Biochemist: How does an antibody grip a surface where small and greasy helical side chains sit among charged and polar ones? That is the problem posed by this site on a bacterial rubrerythrin diiron-binding domain-containing protein.

The target is: MTIQTASEGISFARELETKSADFYEQLAGKFPAQAETFRSYAAANKKHVTNIERAYYGVITDAIEGCYAFKLEPEQYPLDWELGEVPELSSVLAKALQNEETIVRFYKEAAEQSKGTMADVPRAFLLVARKHEERIEELKSLAARQ

The starting Fv is: VH: QVQLQESGPGLVKPSETLSLTCTVSGFSVSDYGLHWVRQAPGKGLEWLGVISSDGGIYYNTPFTSRLTISVDTSKNQFSLKLSSVTAADTAVYYCARGLDMAMDHWGQGTLVTVSS VL: EIVLTQSPDFQSVTPKEKVTITCRASQSVYFLLHWYQQKPDQSPKLLIKHAKYLESGIPSRFSGSGSGTDFTLTINSLEAEDAATYYCQQANSSPRTFGQGTKLEIK

Backbone model:
């Protein structure tokens, strides 16, 4: 339950980015007017995984993989990917914003906890957090019209 | 200056259709969510529905069979039609602009009485 | 549908005192909770959006707090002009819903 090892932290990041990508692909299918934007988000999520994995596998050894780098509780990072039968644009934007803010909190905390033990990985976490912060501002702009 | 104003008949007979128009100025109806809300005398606010800025239309559940919300971009107006009205539909009807998922500007409201 | 329950339904208040109104949601609305003021025979007026952000032109004696299911509107030093009915409203889920209202009167 608690995320403690380096490999557990990387696996959790991969999972959240993958589910986020699937979420935005679904939104692109349901909201044609915003489909290009949502697809670009899904593509960015896949790139975030690539960036994190390059940082991790660029420095990984058996000792680092089992390193107790974290004390993260997944329950403190609730994410909701459900859309319902007839999603309203404002409701899906609200959900997207909530998920993105949770993801930013996760990466910032993960970066802080792994500082000094995982080489370039904390910097990759912060870089990806910044990308999610940029997405939050774009989502807020869309929501402002609702 | 953002303004919204409701217009339409103040008296509607039971079983007929209530029809209201909201005329807006200071913004384009195509750029924001556009809401209808009503308030029965002495009661609270009841959300009726919205046209989202992407053109999607969403109604509160009890009204899905009777309510039609539409927009006329050329006149910068949006409208409400509520069919088969009864005395329970007597209320002040408000139009409102959606901003940041809130309703930041409201019309003055128009009382519609349903009476034979 | 998300039900919003306000407390109290009614409060008679002395000017200059602090007033607290609560809004409880039946499920999480995160920060997507807004507060409106409605004076007699007037349309509602947006006071606070996203739980805590004061709208332009609203006096600083008004503040909001909370997230998730529990929200609070505070009037730090009540003025006579604040006699009104206050509504919370959630925008997290369709349909949008309002609380039942809290009426404030001046003693």
């Amino acid at each position: 339950m608690t995320i403690q090892t380096a490999s557990e932290g990387i696996s959790f990041a991969r999972e959240l980015e993958t589910k986020s990508a699937d979420f935005y692909e679904q939104l692109a299918g349901k909201f044609p007017a915003q489909a290009e934007t949502f697809r670009s988000y899904a593509a960015a999520n896949k790139k975030h995984v690539t960036n994190i994995e390059r940082a991790y596998y660029g420095v990984i050894t058996d000792a680092i993989e089992g390193c107790y780098a974290f004390k993260l509780e997944p329950e403190q990072y609730p994410l909701d990917w459900e859309l319902g039968e007839v999603p309203e644009l404002s409701s899906v934007l609200a959900k997207a914003l909530q998920n993105e803010e949770t993801i930013v909190r996760f990466y910032k905390e993960a970066a802080e906890q792994s500082k000094g033990t995982m080489a370039d990985v904390p910097r990759a976490f912060l870089l990806v957090a910044r990308k999610h912060e940029e997405r939050i501002e774009e989502l807020k702009s869309l929501a402002a019209r609702q | 200056q953002v303004q919204l104003q409701e217009s339409g008949p103040g008296l509607v007979k039971p079983s007929e259709t209530l029809s209201l128009t909201c005329t807006v100025s200071g913004f384009s109806v195509s750029d924001y969510g556009l809401h209808w809300v009503r308030q029965a005398p002495g009661k609270g606010l009841e959300w009726l529905g919205v046209i989202s800025s992407d053109g999607g239309i969403y109604y509160n559940t009890p009204f899905t069979s009777r309510l039609t919300i539409s927009v006329d971009t050329s006149k910068n107006q949006f409208s409400l039609k509520l069919s088969s009205v009864t005395a329970a539909d007597t209320a002040v009807y408000y139009c409102a602009r959606g901003l940041d998922m809130a309703m930041d500007h409201w019309g003055q409201g128009t009382l519609v009485t349903v009476s034979s | 549908e998300i039900v919003l329950t306000q407390s109290p339904d009614f409060q008679s208040v002395t000017p200059k005192e602090k007033v607290t109104i609560t809004c409880r949601a039946s499920q999480s609305v995160y920060f997507l909770l807004h507060w409106y003021q409605q004076k007699p025979d007037q349309s509602p007026k947006l006071l606070i959006k996203h739980a805590k952000y004061l709208e332009s032109g609203i006096p600083s004696r008004f503040s909001g707090s909370g997230s998730g299911t529990d929200f609070t509107l505070t009037i730090n030093s009540l003025e006579a002009e604040d006699a009104a009915t206050y509504y919370c409203q959630q925008a997290n889920s369709s349909p949008r819903t309002f609380g039942q209202g809290t009426k404030l009167e001046i003693k």

Structural biologist: It has to cover the nonpolar parts without stranding polar groups away from water. Every structure and binding effect here is computed, not measured. HC and LC mark the antibody's heavy and light chains, each numbered sequentially, and the reference is the best design so far.

Biochemist: Is binding preserved, improved, or reduced following LC F31L?

Structural biologist: Greatly reduced, in the prediction. LC F31, in CDR-L1, only grazes target Q98 and E101, yet with leucine the complex has no reliable arrangement. The flat ring may matter, but such light contacts don't explain so large a loss.

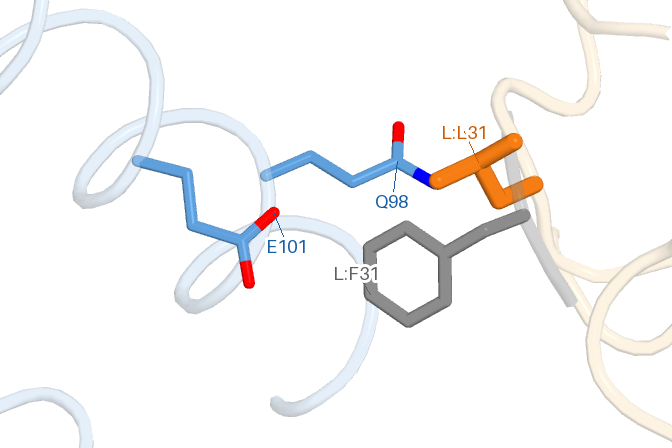
LC F31L beside target Q98 and E101, with the old side chain gray, the new one orange and target residues blue. Only one of the repeated predictions is pictured each time, with dashes for its possible hydrogen bonds; a bond that most other predictions lack is treated as absent in the text.

Biochemist: Does HC D54T raise, lower, or preserve binding?

Structural biologist: It's predicted to lower it sharply. The CDR-H2 aspartate rests against target L89, while the threonine version can't be placed with confidence. Threonine removes a charge and branches close to the backbone, and either change might unsettle this loop.

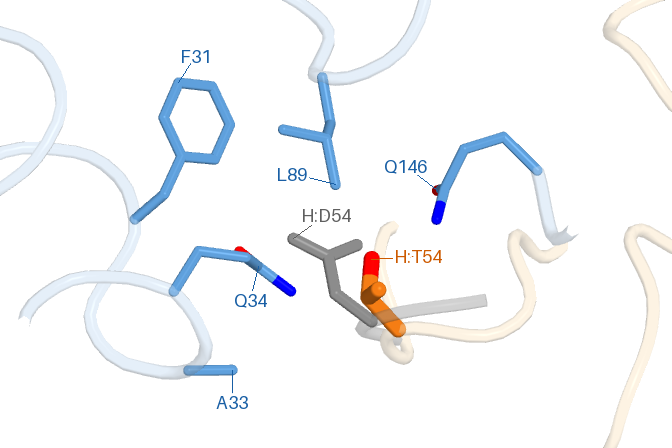
HC D54T with target F31, A33, Q34, L89 and Q146.

Biochemist: Is HC Y58S/D100W/M101N with LC R96Y harmful or helpful?

Structural biologist: Very harmful, the predictions suggest. In the reference, HC Y58 lies against target P87 and E88, HC D100 makes a backbone hydrogen bond to target A144, and HC M101 nestles against target L93, A94 and A143. LC R96 forms a salt bridge with target E88 and a hydrogen bond with S90. The variant has no dependable pose, and with so much chemistry altered, no single replacement takes the blame.

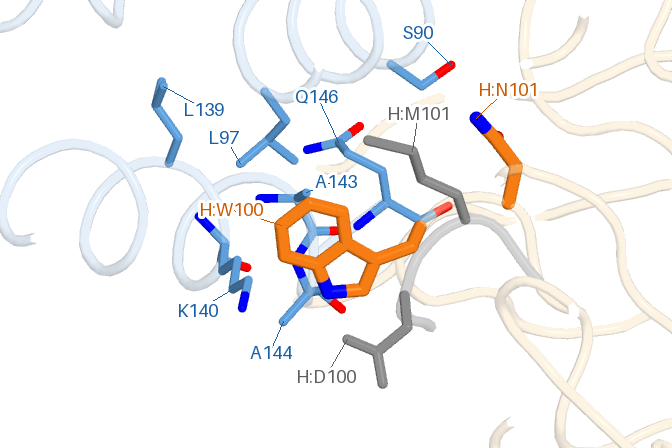
HC D100W/M101N laid onto the reference pose, near target S90, L97, A143 and A144.

Biochemist: What's the verdict on HC D100L/M101G with LC F31Y/A91S?

Structural biologist: Unfavourable, with much weaker predicted binding and no settled complex. Glycine removes the methionine side chain that reaches both target helices, a plausible cost. But HC D100 also loses its charge, and hydroxyls appear where LC F31 skims target Q98 and E101 and LC A91 skims A94, so the causes are entangled.

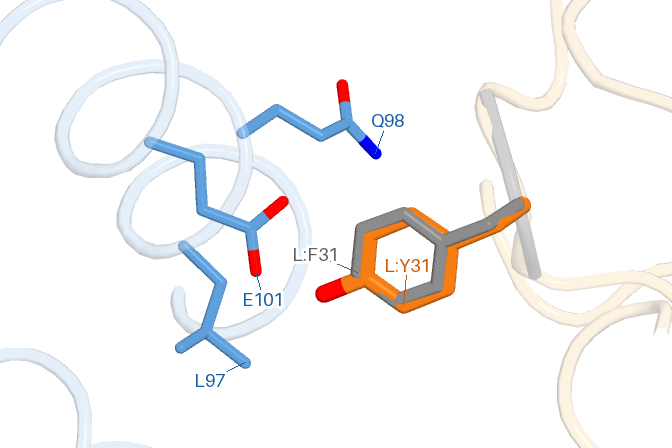
LC F31Y laid onto the reference pose, with target L97, Q98 and E101.

Biochemist: What's the likely effect of HC L99G?

Structural biologist: Likely a large gain in binding, and this design becomes the reference. Leucine and glycine alike make only glancing contact with target A144 and Q146. The differences lie nearby: HC Y32 now leans on target R145, and HC S53 adds a backbone hydrogen bond to target Q146. Less bulk or more flexibility in CDR-H3 may let neighbouring loops close around the target's C-terminus.

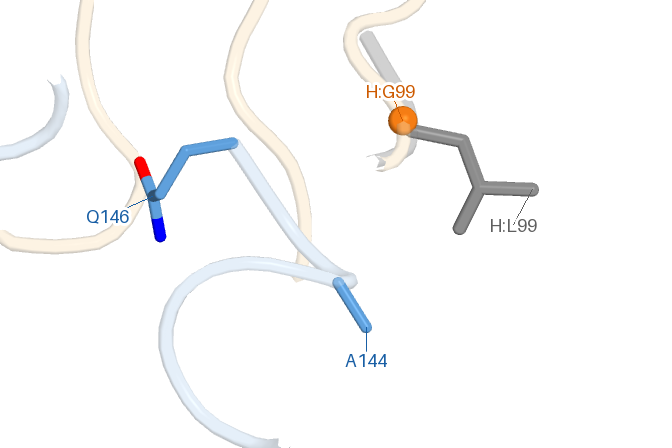
HC L99G beside target A144 and Q146.

Biochemist: Following HC Y58H with LC Y30W, is binding preserved, improved, or reduced?

Structural biologist: Much improved, as modelled, so both are carried forward. Histidine gives up tyrosine's hydrogen bond to the target P87 backbone but touches V86 as well as P87 and E88. At LC 30, tyrosine lies against target Q98 alone, whereas tryptophan spans L97, Q98 and E101. The broader ring plausibly covers the helix better, though the two replacements can't be credited separately.

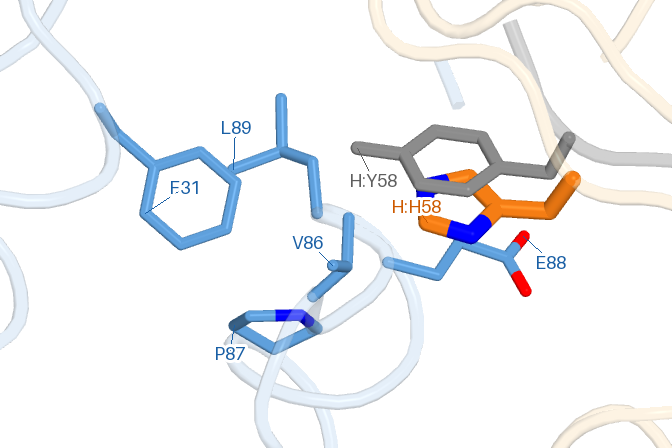
HC Y58H with target V86, P87, E88 and L89.

Biochemist: Tell me whether LC W30I raises, lowers, or preserves binding.

Structural biologist: Lowers it greatly, by prediction. Isoleucine keeps the contact with target Q98 but loses L97 and E101, and the hydrogen bond from LC N92 to target Q98 disappears. In this background, the indole's reach seems important.

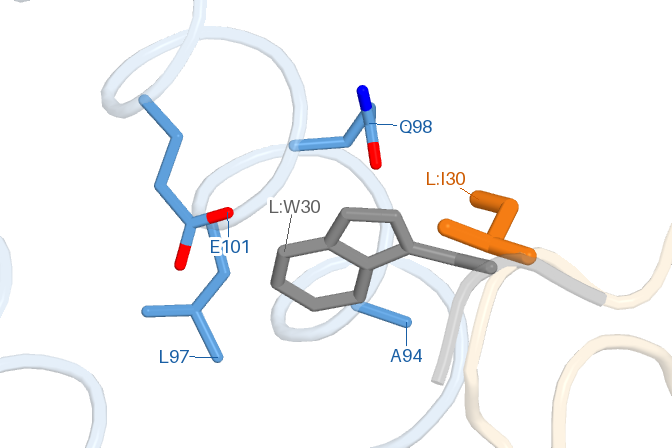
LC W30I against target A94, L97, Q98 and E101.

Biochemist: Is HC S52R harmful or helpful?

Structural biologist: Very harmful to computed binding, apparently. The serine sits at the edge of contact with target E88, L89 and Q146, and arginine leaves the pose uncertain. A positive charge near that glutamate sounds attractive, but there may be no room for so long a side chain.

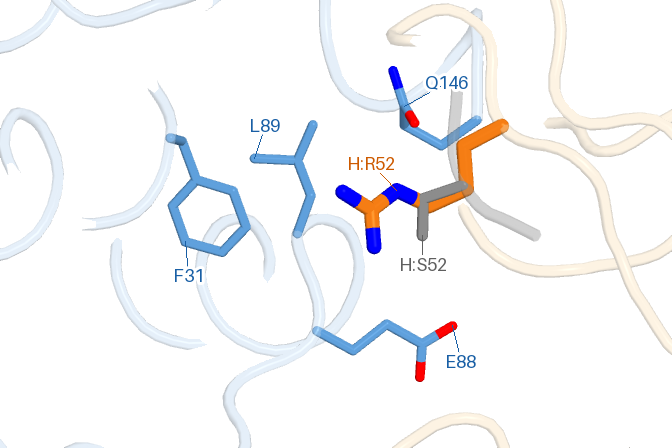
HC S52R among target F31, E88, L89 and Q146.

Biochemist: What's the verdict on HC S53T with LC W30I?

Structural biologist: Unfavourable, with far weaker binding expected. Threonine keeps a hydrogen bond to target Q146 and presses against it and R145, but loses serine's backbone bond, while HC D54 picks up target F31. Isoleucine again retains only target Q98, and LC N92 again loses its hydrogen bond. Since LC W30I does badly alone, threonine needn't be at fault.

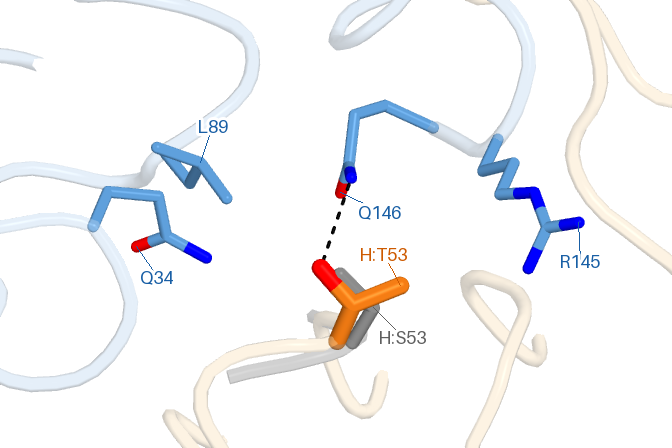
HC S53T with target Q34, L89, R145 and Q146.

Biochemist: What's the likely effect of HC S53T/H58A with LC W30I/N92F?

Structural biologist: Likely a gain in binding, and all four enter the reference. LC F92 trades asparagine's hydrogen bond to target Q98 for packing against A94 and Q98, while LC I30 covers target L97 and Q98 but not E101. HC T53 retains the hydrogen bonding to target Q146, backbone included. Of histidine's partners, HC A58 keeps only target E88, which now hydrogen-bonds to HC S52.

Elsewhere, HC D54 shifts from target L89 to F31, HC M101 leaves target L93, and HC D31 loses its salt bridge to target R145. Only HC H58A and LC N92F separate this from the previous design, so one or both account for the recovery, perhaps by letting the antibody seat differently.

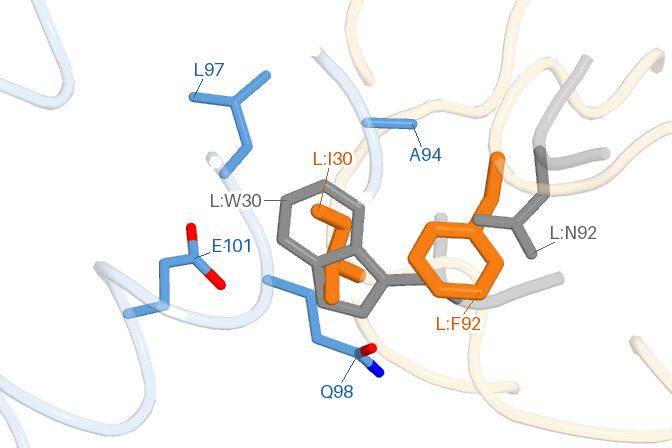
LC W30I/N92F against target A94, L97, Q98 and E101.

Biochemist: Is binding preserved, improved, or reduced after LC L32D?

Structural biologist: Severely reduced, according to the prediction. The leucine covers target A94, and with aspartate no convincing complex emerges. An alanine methyl offers a carboxylate nothing in exchange for its lost water, which probably explains the penalty.

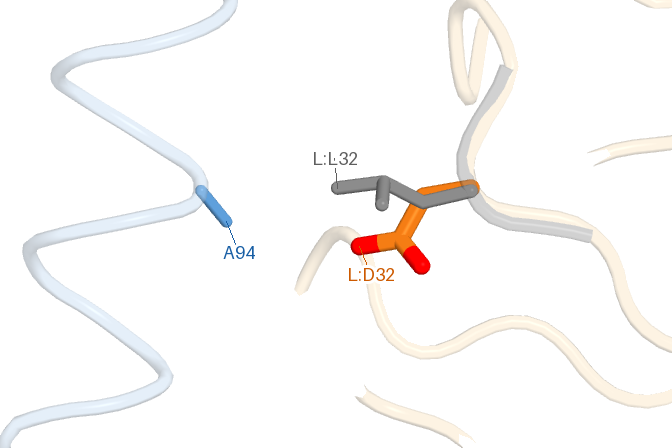
LC L32D laid onto the reference pose, beside target A94.

Biochemist: Does HC D31G/Y32W/I57F with LC F31V raise, lower, or preserve binding?

Structural biologist: It lowers modelled binding a great deal. In this reference LC F31 lies across target L97, E101 and K140, whereas valine makes no lasting contact. HC W32 meets target R145 as tyrosine does, and HC 31 and 57 stay peripheral. HC S52 lets go of target E88 and HC T53 loses its backbone bond, although HC D54 gains target A33 and HC G55 bonds to the target L89 backbone. The missing ring is a reasonable suspect given LC F31L, but isn't isolated here.

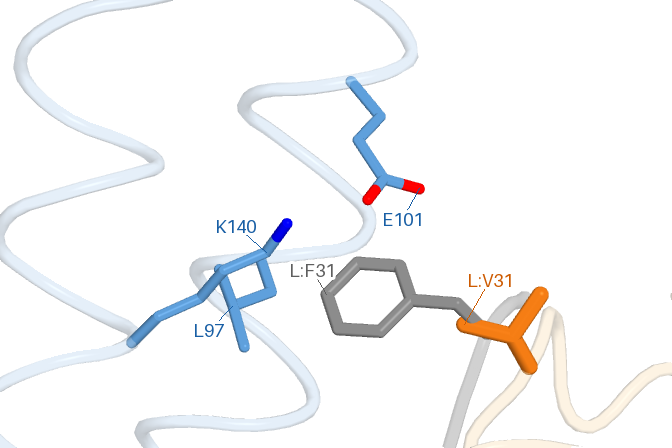
LC F31V with target L97, E101 and K140.

Biochemist: Is HC Y32F/G33F/G56F/M101L harmful or helpful?

Structural biologist: Very harmful, as predicted here, with no trustworthy pose. In the reference, HC Y32 and the HC G33 backbone hold target R145, HC G56 brushes target E88, and HC M101 fits against target S90, A94 and A143. Rings in place of glycines could crowd the loops, and branched leucine may fit less well than flexible methionine, but these effects can't be separated.

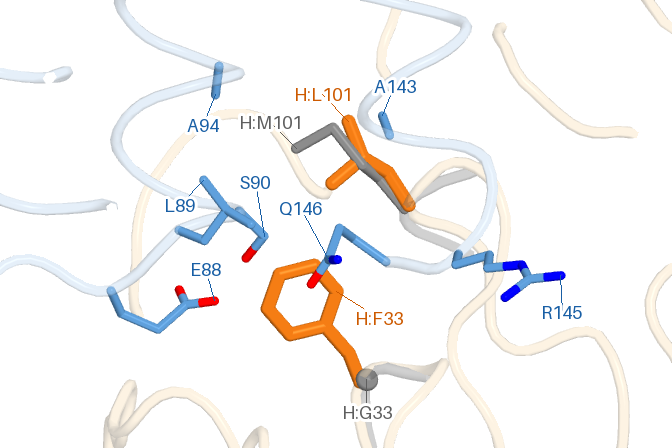
HC G33F/M101L laid onto the reference pose, near target S90, A94, A143 and R145.

Biochemist: What's the verdict on HC G56Q/D100L/M101G with LC A91S?

Structural biologist: Unfavourable: computed binding falls steeply, and the placement becomes unclear. HC G56 and LC A91 hardly meet the target in the reference, but HC D100 bonds to the backbone of target A143 and A144, next to the methionine's contacts. Both designs containing HC D100L/M101G fare badly, which suggests CDR-H3, although they also share LC A91S.

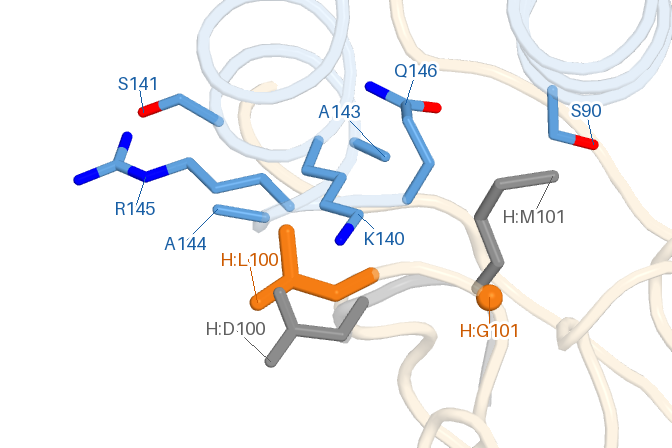
HC D100L/M101G laid onto the reference pose, near target S90, K140, A143 and A144.

Biochemist: What's the likely effect of HC D31Y with LC L32F?

Structural biologist: Likely a large loss in binding. Tyrosine sits against target R145, which aspartate scarcely reaches, and phenylalanine adds target L97 to leucine's contact with A94. HC M101 regains target L93, and LC R96 its salt bridge to target E88. However, HC S52 loses that glutamate and HC T53 its backbone bond to target Q146. The larger rings may displace CDR-H2, costing more than the added contacts repay.

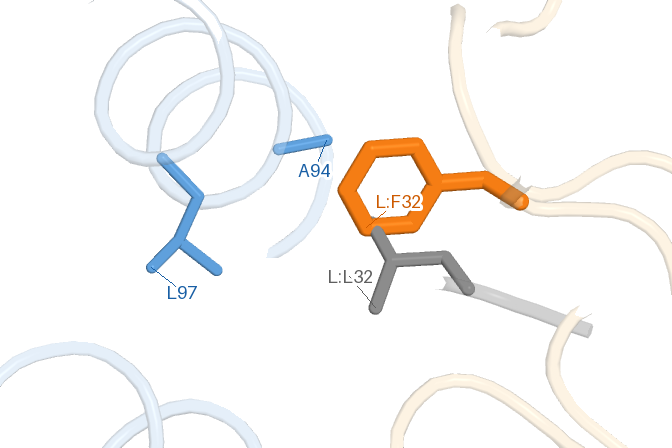
LC L32F beside target A94 and L97.

Biochemist: Is binding preserved, improved, or reduced following LC F92E?

Structural biologist: Roughly preserved in the prediction, so the reference stays. Glutamate only skirts target A94 and Q98, which phenylalanine covers, while HC M101 gains target L93 and LC I30 gains target E101. Those contacts may compensate, or the ring may contribute little.

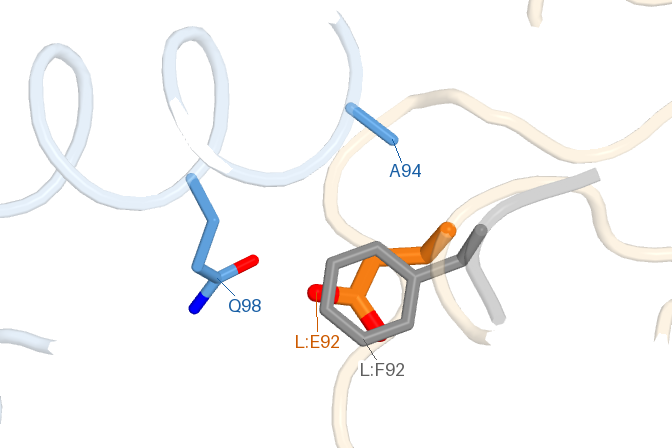
LC F92E beside target A94 and Q98.

Biochemist: Which design comes out best overall?

Structural biologist: The one carrying HC S53T/Y58A/L99G and LC Y30I/N92F relative to the start. Its predicted binding is far better than the starting design's, and its interface is modelled with confidence.

Its sequence is: VH: QVQLQESGPGLVKPSETLSLTCTVSGFSVSDYGLHWVRQAPGKGLEWLGVISTDGGIAYNTPFTSRLTISVDTSKNQFSLKLSSVTAADTAVYYCARGGDMAMDHWGQGTLVTVSS VL: EIVLTQSPDFQSVTPKEKVTITCRASQSVIFLLHWYQQKPDQSPKLLIKHAKYLESGIPSRFSGSGSGTDFTLTINSLEAEDAATYYCQQAFSSPRTFGQGTKLEIK

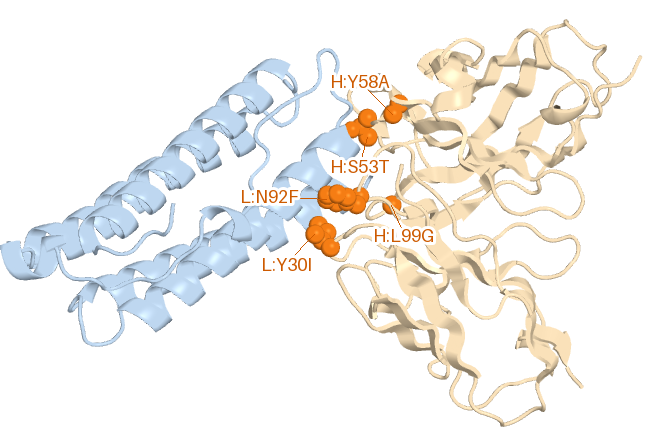
The whole final complex, with the target pale blue, the antibody pale orange and side chains that differ from the start as orange spheres.

Biochemist: So what does this target want from a binder?

Structural biologist: The predictions favour nonpolar cover on its helices: an aromatic LC F31 over target L97, E101 and K140, LC L32 on target A94, and flexible HC M101 between target S90, A94 and A143. On its loops they favour hydrogen bonds, from small HC S52 to target E88 and HC T53 to target Q146. The HC G33 and D100 backbones hold target A143 to R145, helped by the HC Y32 ring, and LC R96 bonds to target S90. Glycine at HC 99 is the one gain traced to a single replacement.

Other positions depend on context. Isoleucine at LC 30 does well only alongside HC A58 and a replaced LC N92, where phenylalanine and glutamate perform similarly. The predictions argue against a charge at LC 32, an aliphatic residue at LC 31, arginine at HC 52 and threonine at HC 54. Less directly, they discourage replacing HC D100 and M101, or adding bulk at the expense of the CDR-H2 hydrogen bonds.